Engineer: The binder covers a helical surface of an HPt domain-containing protein from the Bacteroidota/Chlorobiota group, where aromatic side chains lie among charged and polar ones.

The target sequence is MKLPEDPFIRELLPEFVDTWIQDIGAQFNALIEAKNWDDLYRFGHTLKGSCFQFGLDNIAAQGIELMGYAKEHDLDNAFKMGDILRNSFVEIKTELENNPDFK

The starting nanobody, numbered sequentially along its chain, is QVQLVESGGGLVQAGGSLRLSCAASGRTSSVHTMGWFRQAQGKEREFVATIYLRKGRTYYTNSVKGRFTISRDDATNTVYLQMNSLKPEDTAIYYCAADTLAMPGIIYDEEDFAYWGQGTQVTVSS

Predicted complex (target, then binder):
């Protein structure tokens, strides 16, 4: 994992990942259940922008995919994104826990 | 559903100061980020400042750093923009914005904000 060069952004990364694992996943699931396509699109857009800022390009690409699914009202693929996103953030959390720069 | 009402705009001489206020009402406990945008005549709306309410973390566009300060009064659900050393280039309609997604990162794109105020005019004369 390539860490961001900006110390301000680097300092935020552990909290961002923890927030996703602990809180934001339930928010995503609620949007899926409500079929709230406008908020799902905005969710994907925010995910894309934030993850690019943190250097999490693979997750940013998942945000772009979610924006497309939301625009098309593609419930099947949008629903699958929940587990994909959760697994991606858990992997990043494991990498952070093993990185001495974040002890 | 969150409602935002801006106030504090007006006419001021260059070098002067104004403080904008944004009062939030409705489901304000679900608001995690608030910010200010502005739109000058004939231009696109642009980011000015945001505050991530949980940690009080702030971010500013480069042209206002050192001159503008965003803050929040937790007791009143009101966000302020203190604007000092105002320039004619700061003339614009200023909009308050809010988002309910709990994102701790830097959020400055207007597409990320779900709720918007009506705007308040700031005019800076030479």
């Amino acid at each position: 994992m390539k860490l961001p060069e900006d110390p301000f952004i680097r300092e935020l990364l552990p909290e961002f990942v923890d927030t996703w694992i602990q809180d934001i996943g339930a928010q995503f699931n609620a949007l899926i259940e409500a079929k709230n396509w406008d908020d799902l699109y905005r969710f994907g857009h925010t995910l894309k922008g934030s993850c690019f800022q943190f250097g999490l390009d693979n997750i940013a690409a998942q945000g772009i995919e979610l924006m497309g699914y939301a625009k098309e009202h593609d419930l099947d693929n949008a629903f699958k994104m929940g587990d994909i996103l959760r697994n991606s953030f858990v992997e990043i959390k494991t990498e952070l826990e093993n990185n001495p720069d974040f002890k | 559903q969150v409602q935002l009402v801006e106030s504090g705009g007006g006419l001021v001489q260059a070098g002067g100061s104004l403080r904008l206020s944004c009062a939030a009402s409705g489901r304000t406990s679900s608001v995690h980020t608030m910010g200010w945008f502005r739109q000058a005549q004939g231009k696109e709306r642009e980011f000015v400042a945001t505050i991530y309410l949980r940690k009080g973390r702030t971010y500013y566009t480069n042209s206002v750093k050192g001159r503008f300060t965003i803050s929040r009064d937790d007791a009143t659900n009101t966000v302020y923009l203190q604007m000092n050393s105002l320039k004619p280039e700061d003339t614009a309609i200023y909009y308050c914005a809010a988002d309910t997604l709990a994102m701790p990162g830097i959020i400055y794109d207007e597409e990320d904000f779900a709720y918007w105020g009506q705007g308040t005019q700031v005019t800076v004369s030479s």

How does it sit on that surface?

Analyst: Its CDR2 loop meets target Leu12, Glu15 and Thr19, while CDR3 stretches from Phe16 and Trp20 across to His45 and Thr46. All structures and binding effects here are computed estimates, untested by experiment.

Engineer: In CDR3, Leu101 rests against target Gln27, Arg42 and Phe43. What happens with Leu101 to Gln?

Analyst: The variant is predicted to bind worse, and it has no reliable placement on the target. A polar amide is probably a poor substitute for leucine beside the Phe43 ring.

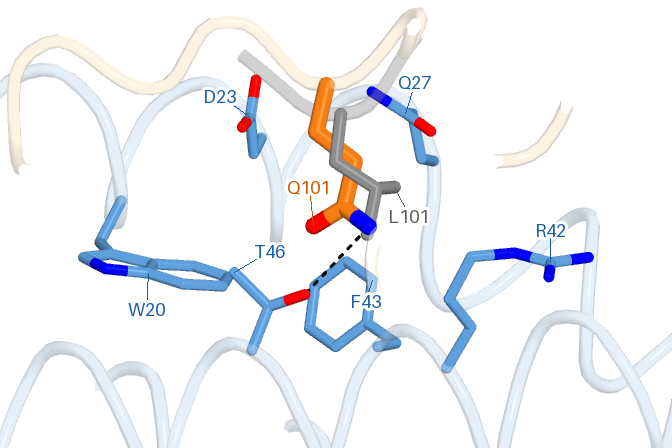
Binder Leu101 to Gln near target Gln27, Arg42 and Phe43, with the old side chain gray, the new one orange and target residues blue. Throughout, dashed lines are the polar contacts of just the one model drawn; only those that persist from model to model count as bonds in the text.

Engineer: Tyr108, also in CDR3, only grazes target Gln53. What about Tyr108 to Asn?

Analyst: Predicted affinity falls, and the binding arrangement becomes uncertain. So light a contact doesn't explain that, though the ring may support the loop's shape.

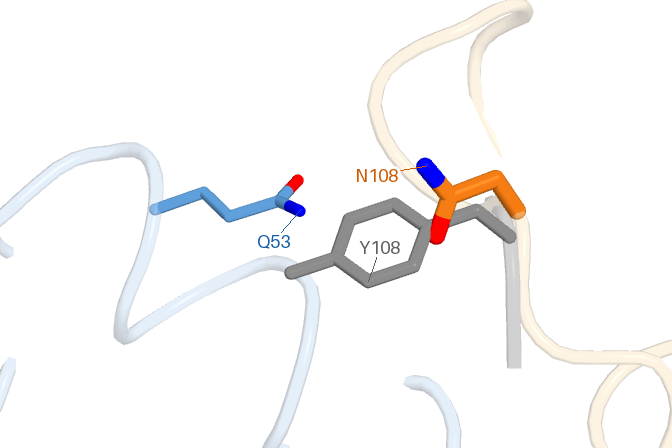
Binder Tyr108 to Asn beside target Gln53.

Engineer: CDR3's Asp112 hydrogen bonds to target His45 and to Thr46, including its backbone. And Asp112 to Asn?

Analyst: It is predicted to bind worse, with no trustworthy model of the complex. Asparagine keeps the shape but loses the charge and turns an acceptor into a donor, which suggests the site favors a carboxylate.

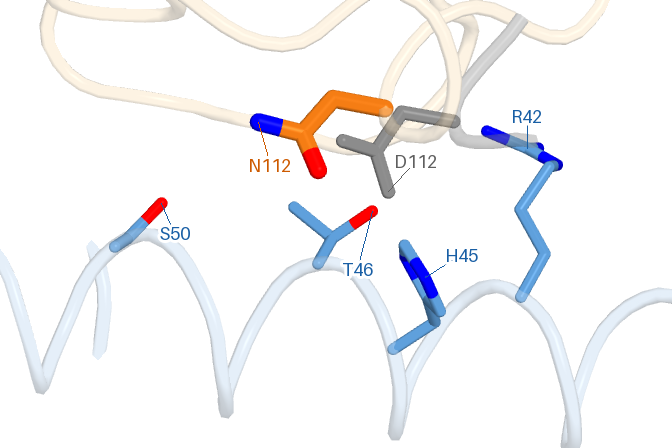
Binder Asp112 to Asn near target His45 and Thr46.

Engineer: Over in CDR2, Arg57 lies against target Leu12. What does Arg57 to Lys do?

Analyst: Predicted affinity hardly moves, so the starting design stays. Lysine keeps the Leu12 contact and adds a salt bridge to target Glu15. An exposed charge pair may gain little over contact with water.

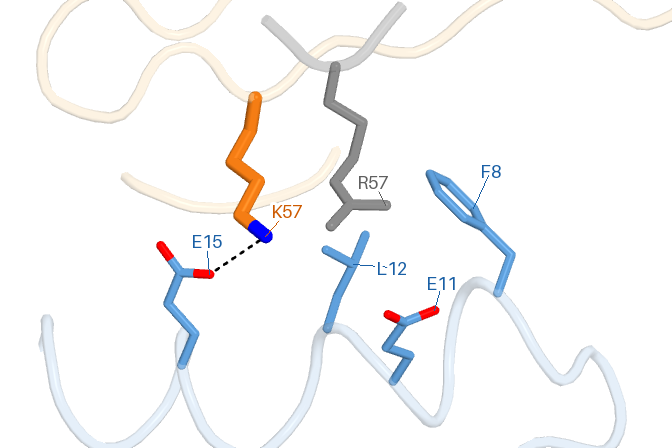
Binder Arg57 to Lys near target Leu12 and Glu15.

Engineer: Nearby Lys55 touches target Glu15. How about Lys55 to Arg?

Analyst: This variant is predicted to bind about as well and isn't kept. Arginine pairs with target Asp23 instead, while binder Met103 trades target Trp20 for Leu47. The exchanges seem to balance.

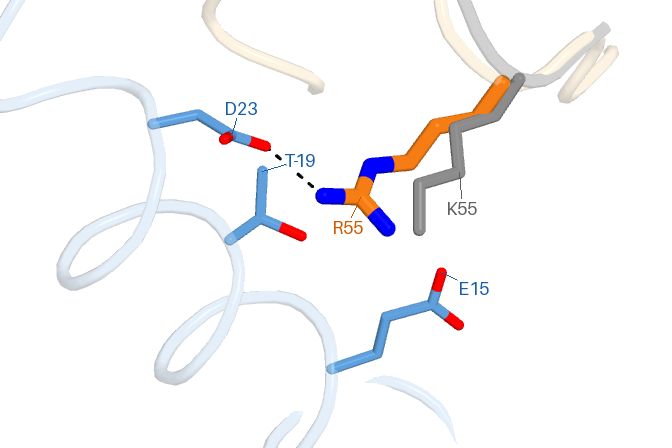
Binder Lys55 to Arg near target Glu15 and Asp23, with the old binder laid onto the new pose.

Engineer: Take Arg57 to Tyr, Asp99 to Val and Ala114 to Lys together. Arg57 contacts target Leu12, while the other two, in CDR3, just brush Arg42.

Analyst: Predicted affinity rises sharply, making this the best design so far, and all three mutations carry forward. Tyr57 lies against target Phe8 and Leu12, a plausible hydrophobic match. Lys114 meets Arg42 and forms a salt bridge with Asp39, while Val99 has no consistent target contact. Elsewhere, binder Tyr52 gains a hydrogen bond to Glu15, the Ile106 backbone gains one to Gln53, and Leu101 reaches Thr46. No single mutation can take the credit.

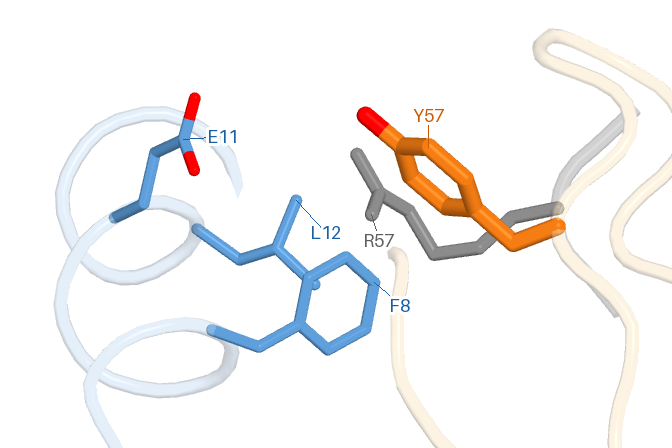
Binder Arg57 to Tyr near target Phe8 and Leu12.

Engineer: Glu111 in CDR3 leans on target His45 and hydrogen bonds to it, while its backbone bonds to Arg42. What follows from Glu111 to Leu?

Analyst: The variant is predicted to bind better and becomes the best design so far. The hydrogen bond to His45 goes, but the packing and backbone bond remain, and binder Pro104 gains contact with target Leu12. Leucine may cover the histidine ring without the cost of stripping water from a charge.

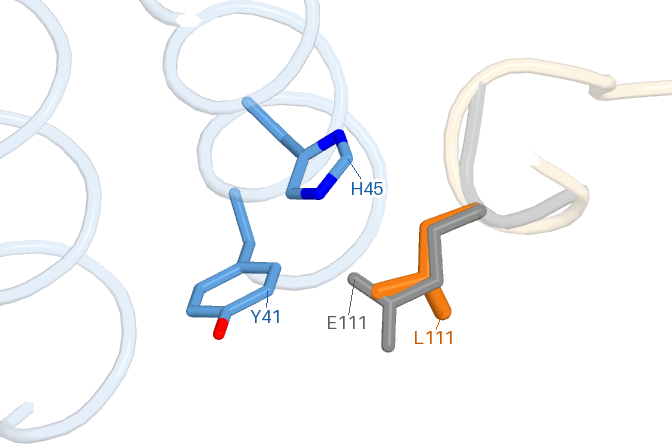
Binder Glu111 to Leu near target Tyr41 and His45.

Engineer: Next door, Asp112 still bonds to target His45 and Thr46. How does Asp112 to Leu fare?

Analyst: It is predicted to bind much worse, and no dependable pose emerges. Leucine's side chain can't hydrogen bond, so it probably leaves those polar groups without a partner.

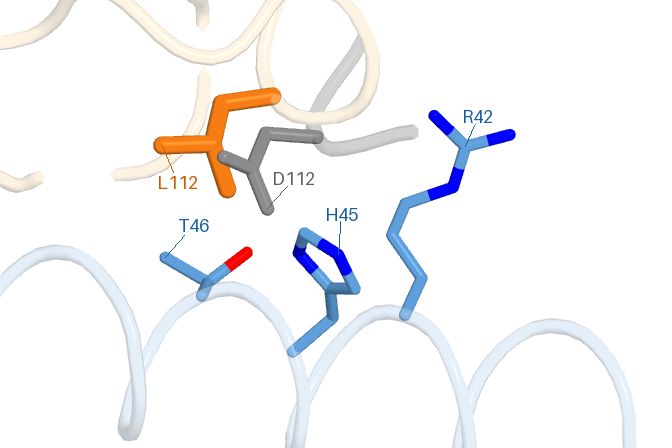
Binder Asp112 to Leu near target Arg42, His45 and Thr46.

Engineer: CDR3's Pro104 nestles against target Leu12, Glu15 and Phe16. What about Pro104 to Gly?

Analyst: Predicted affinity falls steeply. Glycine only skims Phe16 and Thr19, and binder Leu101 loses target Trp20, Asp23 and Thr46. Proline likely both fills this spot and stiffens the loop.

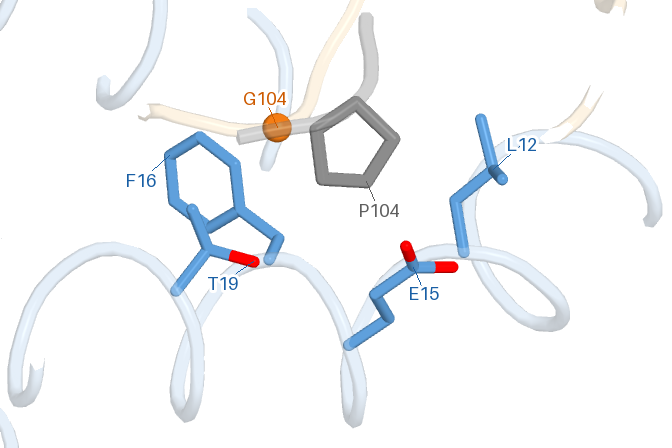
Binder Pro104 to Gly near target Leu12, Glu15, Phe16 and Thr19.

Engineer: Consider Tyr52 to Ile, Ile106 to Trp and Leu111 to Arg. Tyr52 hydrogen bonds to target Glu15, the Ile106 backbone to Gln53, and Leu111 contacts Arg42 and His45.

Analyst: Together they are predicted to bind far worse, leaving the binder's placement unresolved. The missing hydroxyl, the bulky tryptophan or a positive charge near Arg42 could each contribute, but their effects can't be separated.

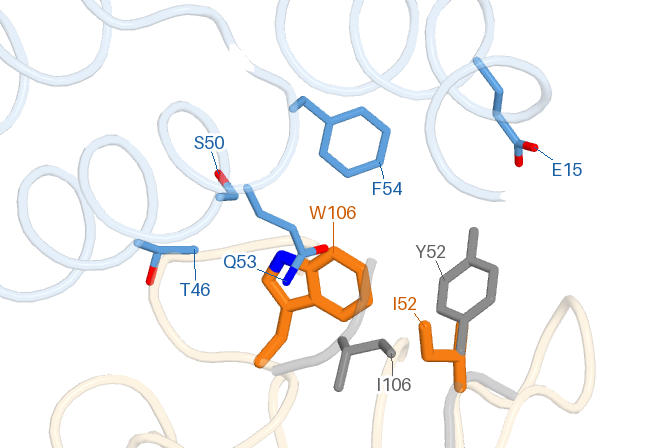
Binder Ile106 to Trp and Tyr52 to Ile near target Glu15, Gln53 and Phe54, with the variant laid onto the earlier design's pose.

Engineer: Ile107 in CDR3 makes no lasting contact with the target. And Ile107 to Leu?

Analyst: Predicted affinity is essentially unchanged, so isoleucine stays. Leucine brushes target Thr46, while binder Met103 loses its contact there. These similar side chains appear to serve equally well.

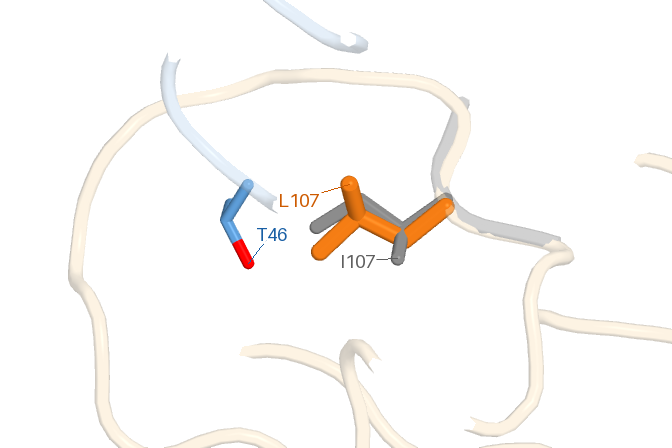
Binder Ile107 to Leu beside target Thr46.

Engineer: CDR3's Ala102 touches target Thr19, and its backbone hydrogen bonds to Asp23. What does Ala102 to Arg give?

Analyst: A variant predicted to bind worse. Arginine forms a salt bridge with Asp23, but alanine's contacts disappear and binder Pro104 loses target Leu12. A small residue probably lets the loop sit closer.

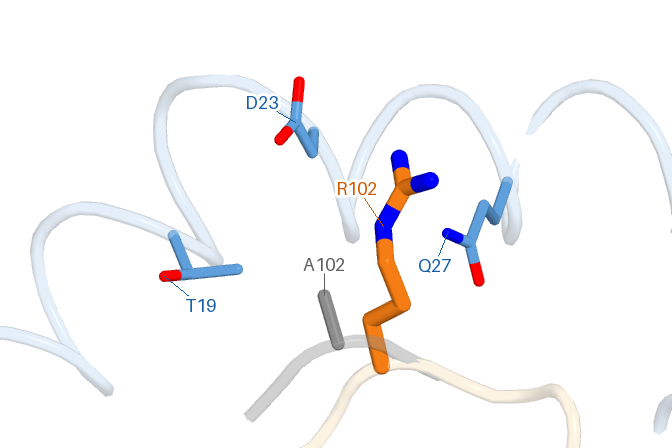
Binder Ala102 to Arg near target Thr19 and Asp23.

Engineer: What of Leu101 to Phe, Pro104 to Gln and Asp109 to Tyr, all in CDR3? Leu101 now meets target Trp20, Asp23, Phe43 and Thr46; Pro104 meets Leu12, Glu15 and Phe16; and Asp109 meets His45.

Analyst: There is a large fall in predicted affinity. Phe101 keeps Phe43 and Thr46 but swaps Trp20 and Asp23 for Gln27 and Arg42. Gln104 makes only glancing contacts, and Tyr109 stays against His45. Despite gains elsewhere, binder Asp112 loses its bond to the Thr46 backbone. The loop seems to sit differently, though no one mutation can be blamed.

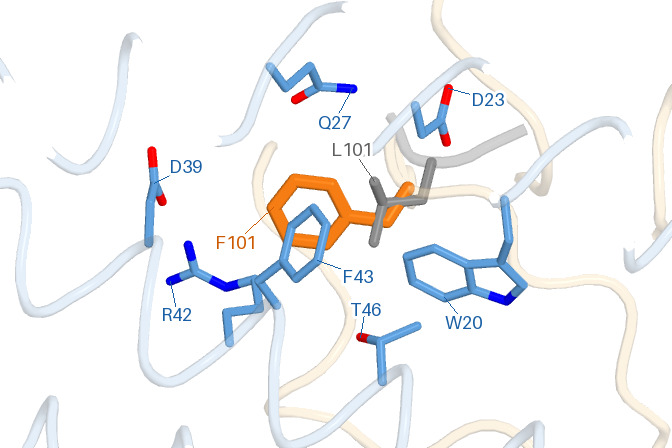
Binder Leu101 to Phe near target Trp20, Gln27, Arg42 and Phe43.

Engineer: Phe113, late in CDR3, scarcely reaches target Arg42. How about Phe113 to Tyr?

Analyst: Predicted affinity rises, and this is now the best design so far. Tyrosine's contact with Arg42 is just as faint, so the contacts don't explain the gain.

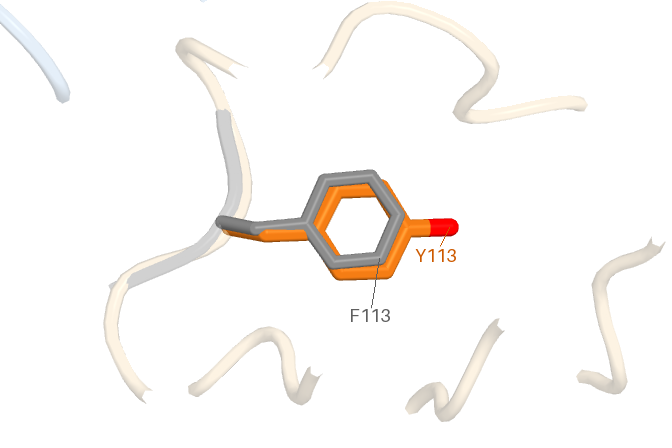
Binder Phe113 to Tyr, with no target residue close enough to draw.

Engineer: From that faint contact with target Arg42, what does Tyr113 to His change?

Analyst: The variant is predicted to bind about equally well, so tyrosine is retained. Histidine also just grazes Arg42. Both rings carry a polar group that phenylalanine lacks, which may suit their surroundings.

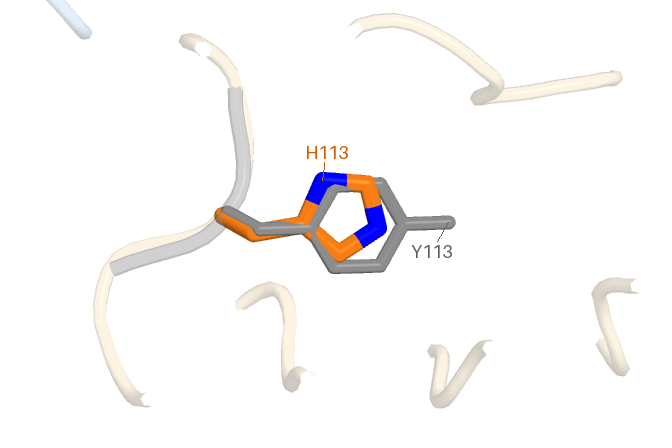
Binder Tyr113 to His, with no target residue close enough to draw.

Engineer: Back at the hydrogen bonds with target His45 and Thr46, what about Asp112 to Ser?

Analyst: It is predicted to bind much worse. Serine still bonds to Thr46, but not to its backbone or to His45. Binder Asp109 picks up a bond to His45, while Leu101 loses target Trp20 and Asp23, and Ala102 loses Thr19. As with asparagine and leucine, the missing carboxylate is the likely cause.

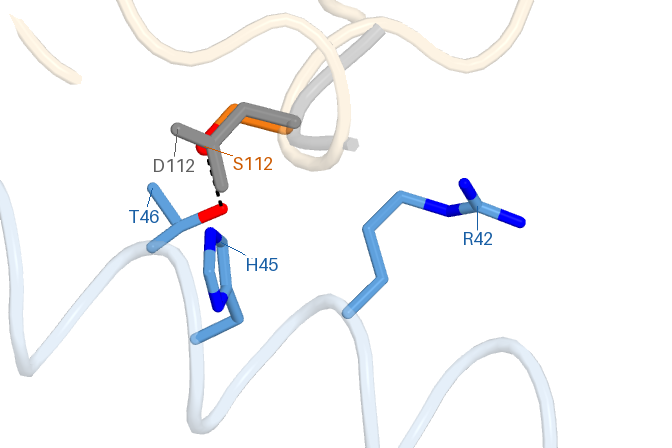
Binder Asp112 to Ser near target His45 and Thr46.

Engineer: Gly105 in CDR3 lightly touches target Gln53 and Phe54. And Gly105 to Arg?

Analyst: Predicted affinity falls a long way. Arginine lies against target Ile9 instead. The loop may need glycine's small size or backbone freedom here.

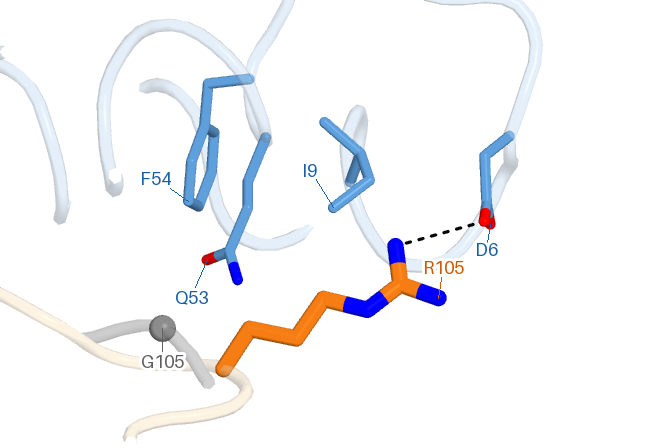
Binder Gly105 to Arg near target Ile9, Gln53 and Phe54.

Engineer: Asp109 rests on target His45. What happens with Asp109 to Gly?

Analyst: This variant is predicted to bind far worse. Glycine holds no stable contact with the target, and its flexibility may also loosen the stretch leading to binder Leu111 and Asp112.

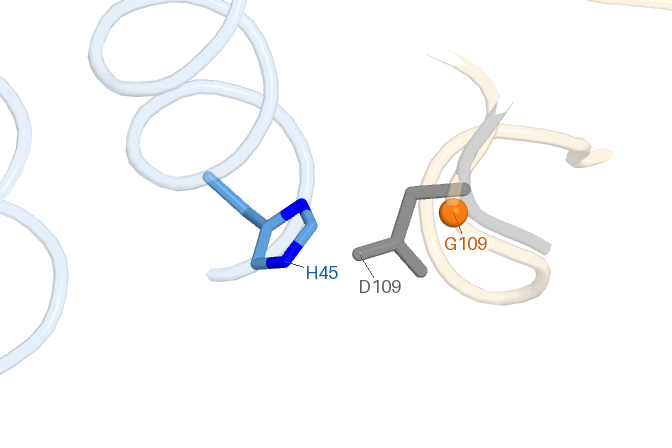
Binder Asp109 to Gly beside target His45.

Engineer: Leu101 sits among target Trp20, Asp23, Phe43 and Thr46. How does Leu101 to Thr do?

Analyst: Predicted affinity falls substantially. Threonine keeps Trp20 and Thr46 but loses Asp23 and Phe43. Together with the glutamine result, that suggests a need for both reach and hydrophobic character.

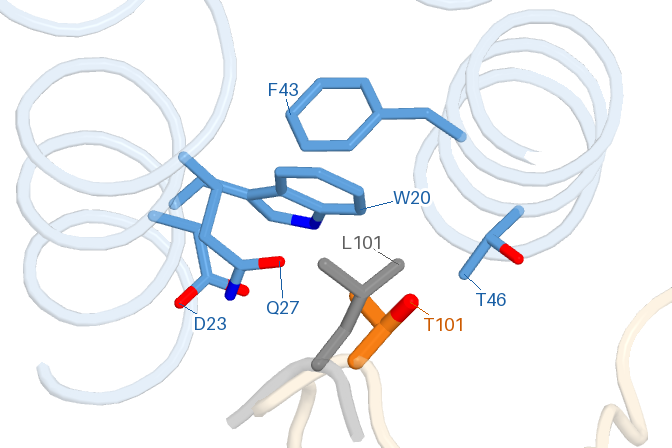
Binder Leu101 to Thr near target Trp20, Asp23, Phe43 and Thr46.

Engineer: Which design comes out best overall?

Analyst: The one combining Arg57 to Tyr, Asp99 to Val, Glu111 to Leu, Phe113 to Tyr and Ala114 to Lys. It is predicted to bind far better than the start, with a confidently modeled interface.

Its sequence is QVQLVESGGGLVQAGGSLRLSCAASGRTSSVHTMGWFRQAQGKEREFVATIYLRKGYTYYTNSVKGRFTISRDDATNTVYLQMNSLKPEDTAIYYCAAVTLAMPGIIYDELDYKYWGQGTQVTVSS

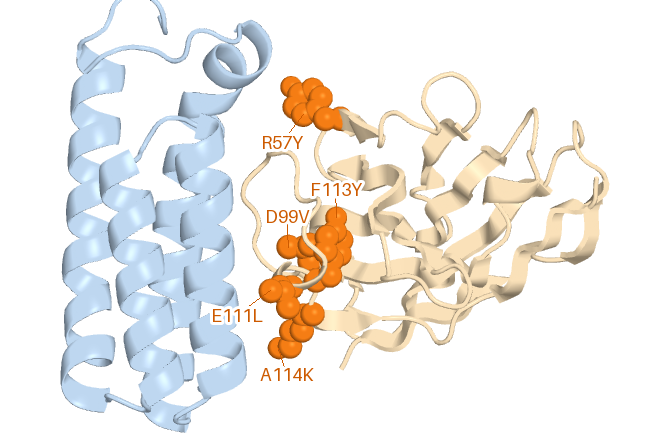
The whole final complex, with the target pale blue, the binder pale orange and side chains that differ from the start as orange spheres.

Engineer: So what does this target want from a binder?

Analyst: The predictions favor a hydrophobic stretch of CDR3 over the target's aromatics, with Leu101 at Trp20 and Phe43, Met103 at Phe16 and Trp20, and Pro104 at Leu12 and Phe16. Small residues suit binder positions 102 and 105. Around target His45 and Thr46, they favor the Asp112 carboxylate, flanked by Asp109 and a nonpolar Leu111.

At the edges, binder Tyr52, Arg54 and Lys55 engage target Glu15. Tyr57 by target Leu12 and Lys114 by Asp39 are favored as a set with Val99, and position 113 prefers a ring with a polar group.

The predictions argue against polar replacements for Leu101, glycine at 104 or 109, arginine at 102 or 105, and giving up Tyr108 or Asp112. They also discourage trading a close fit for a new salt bridge.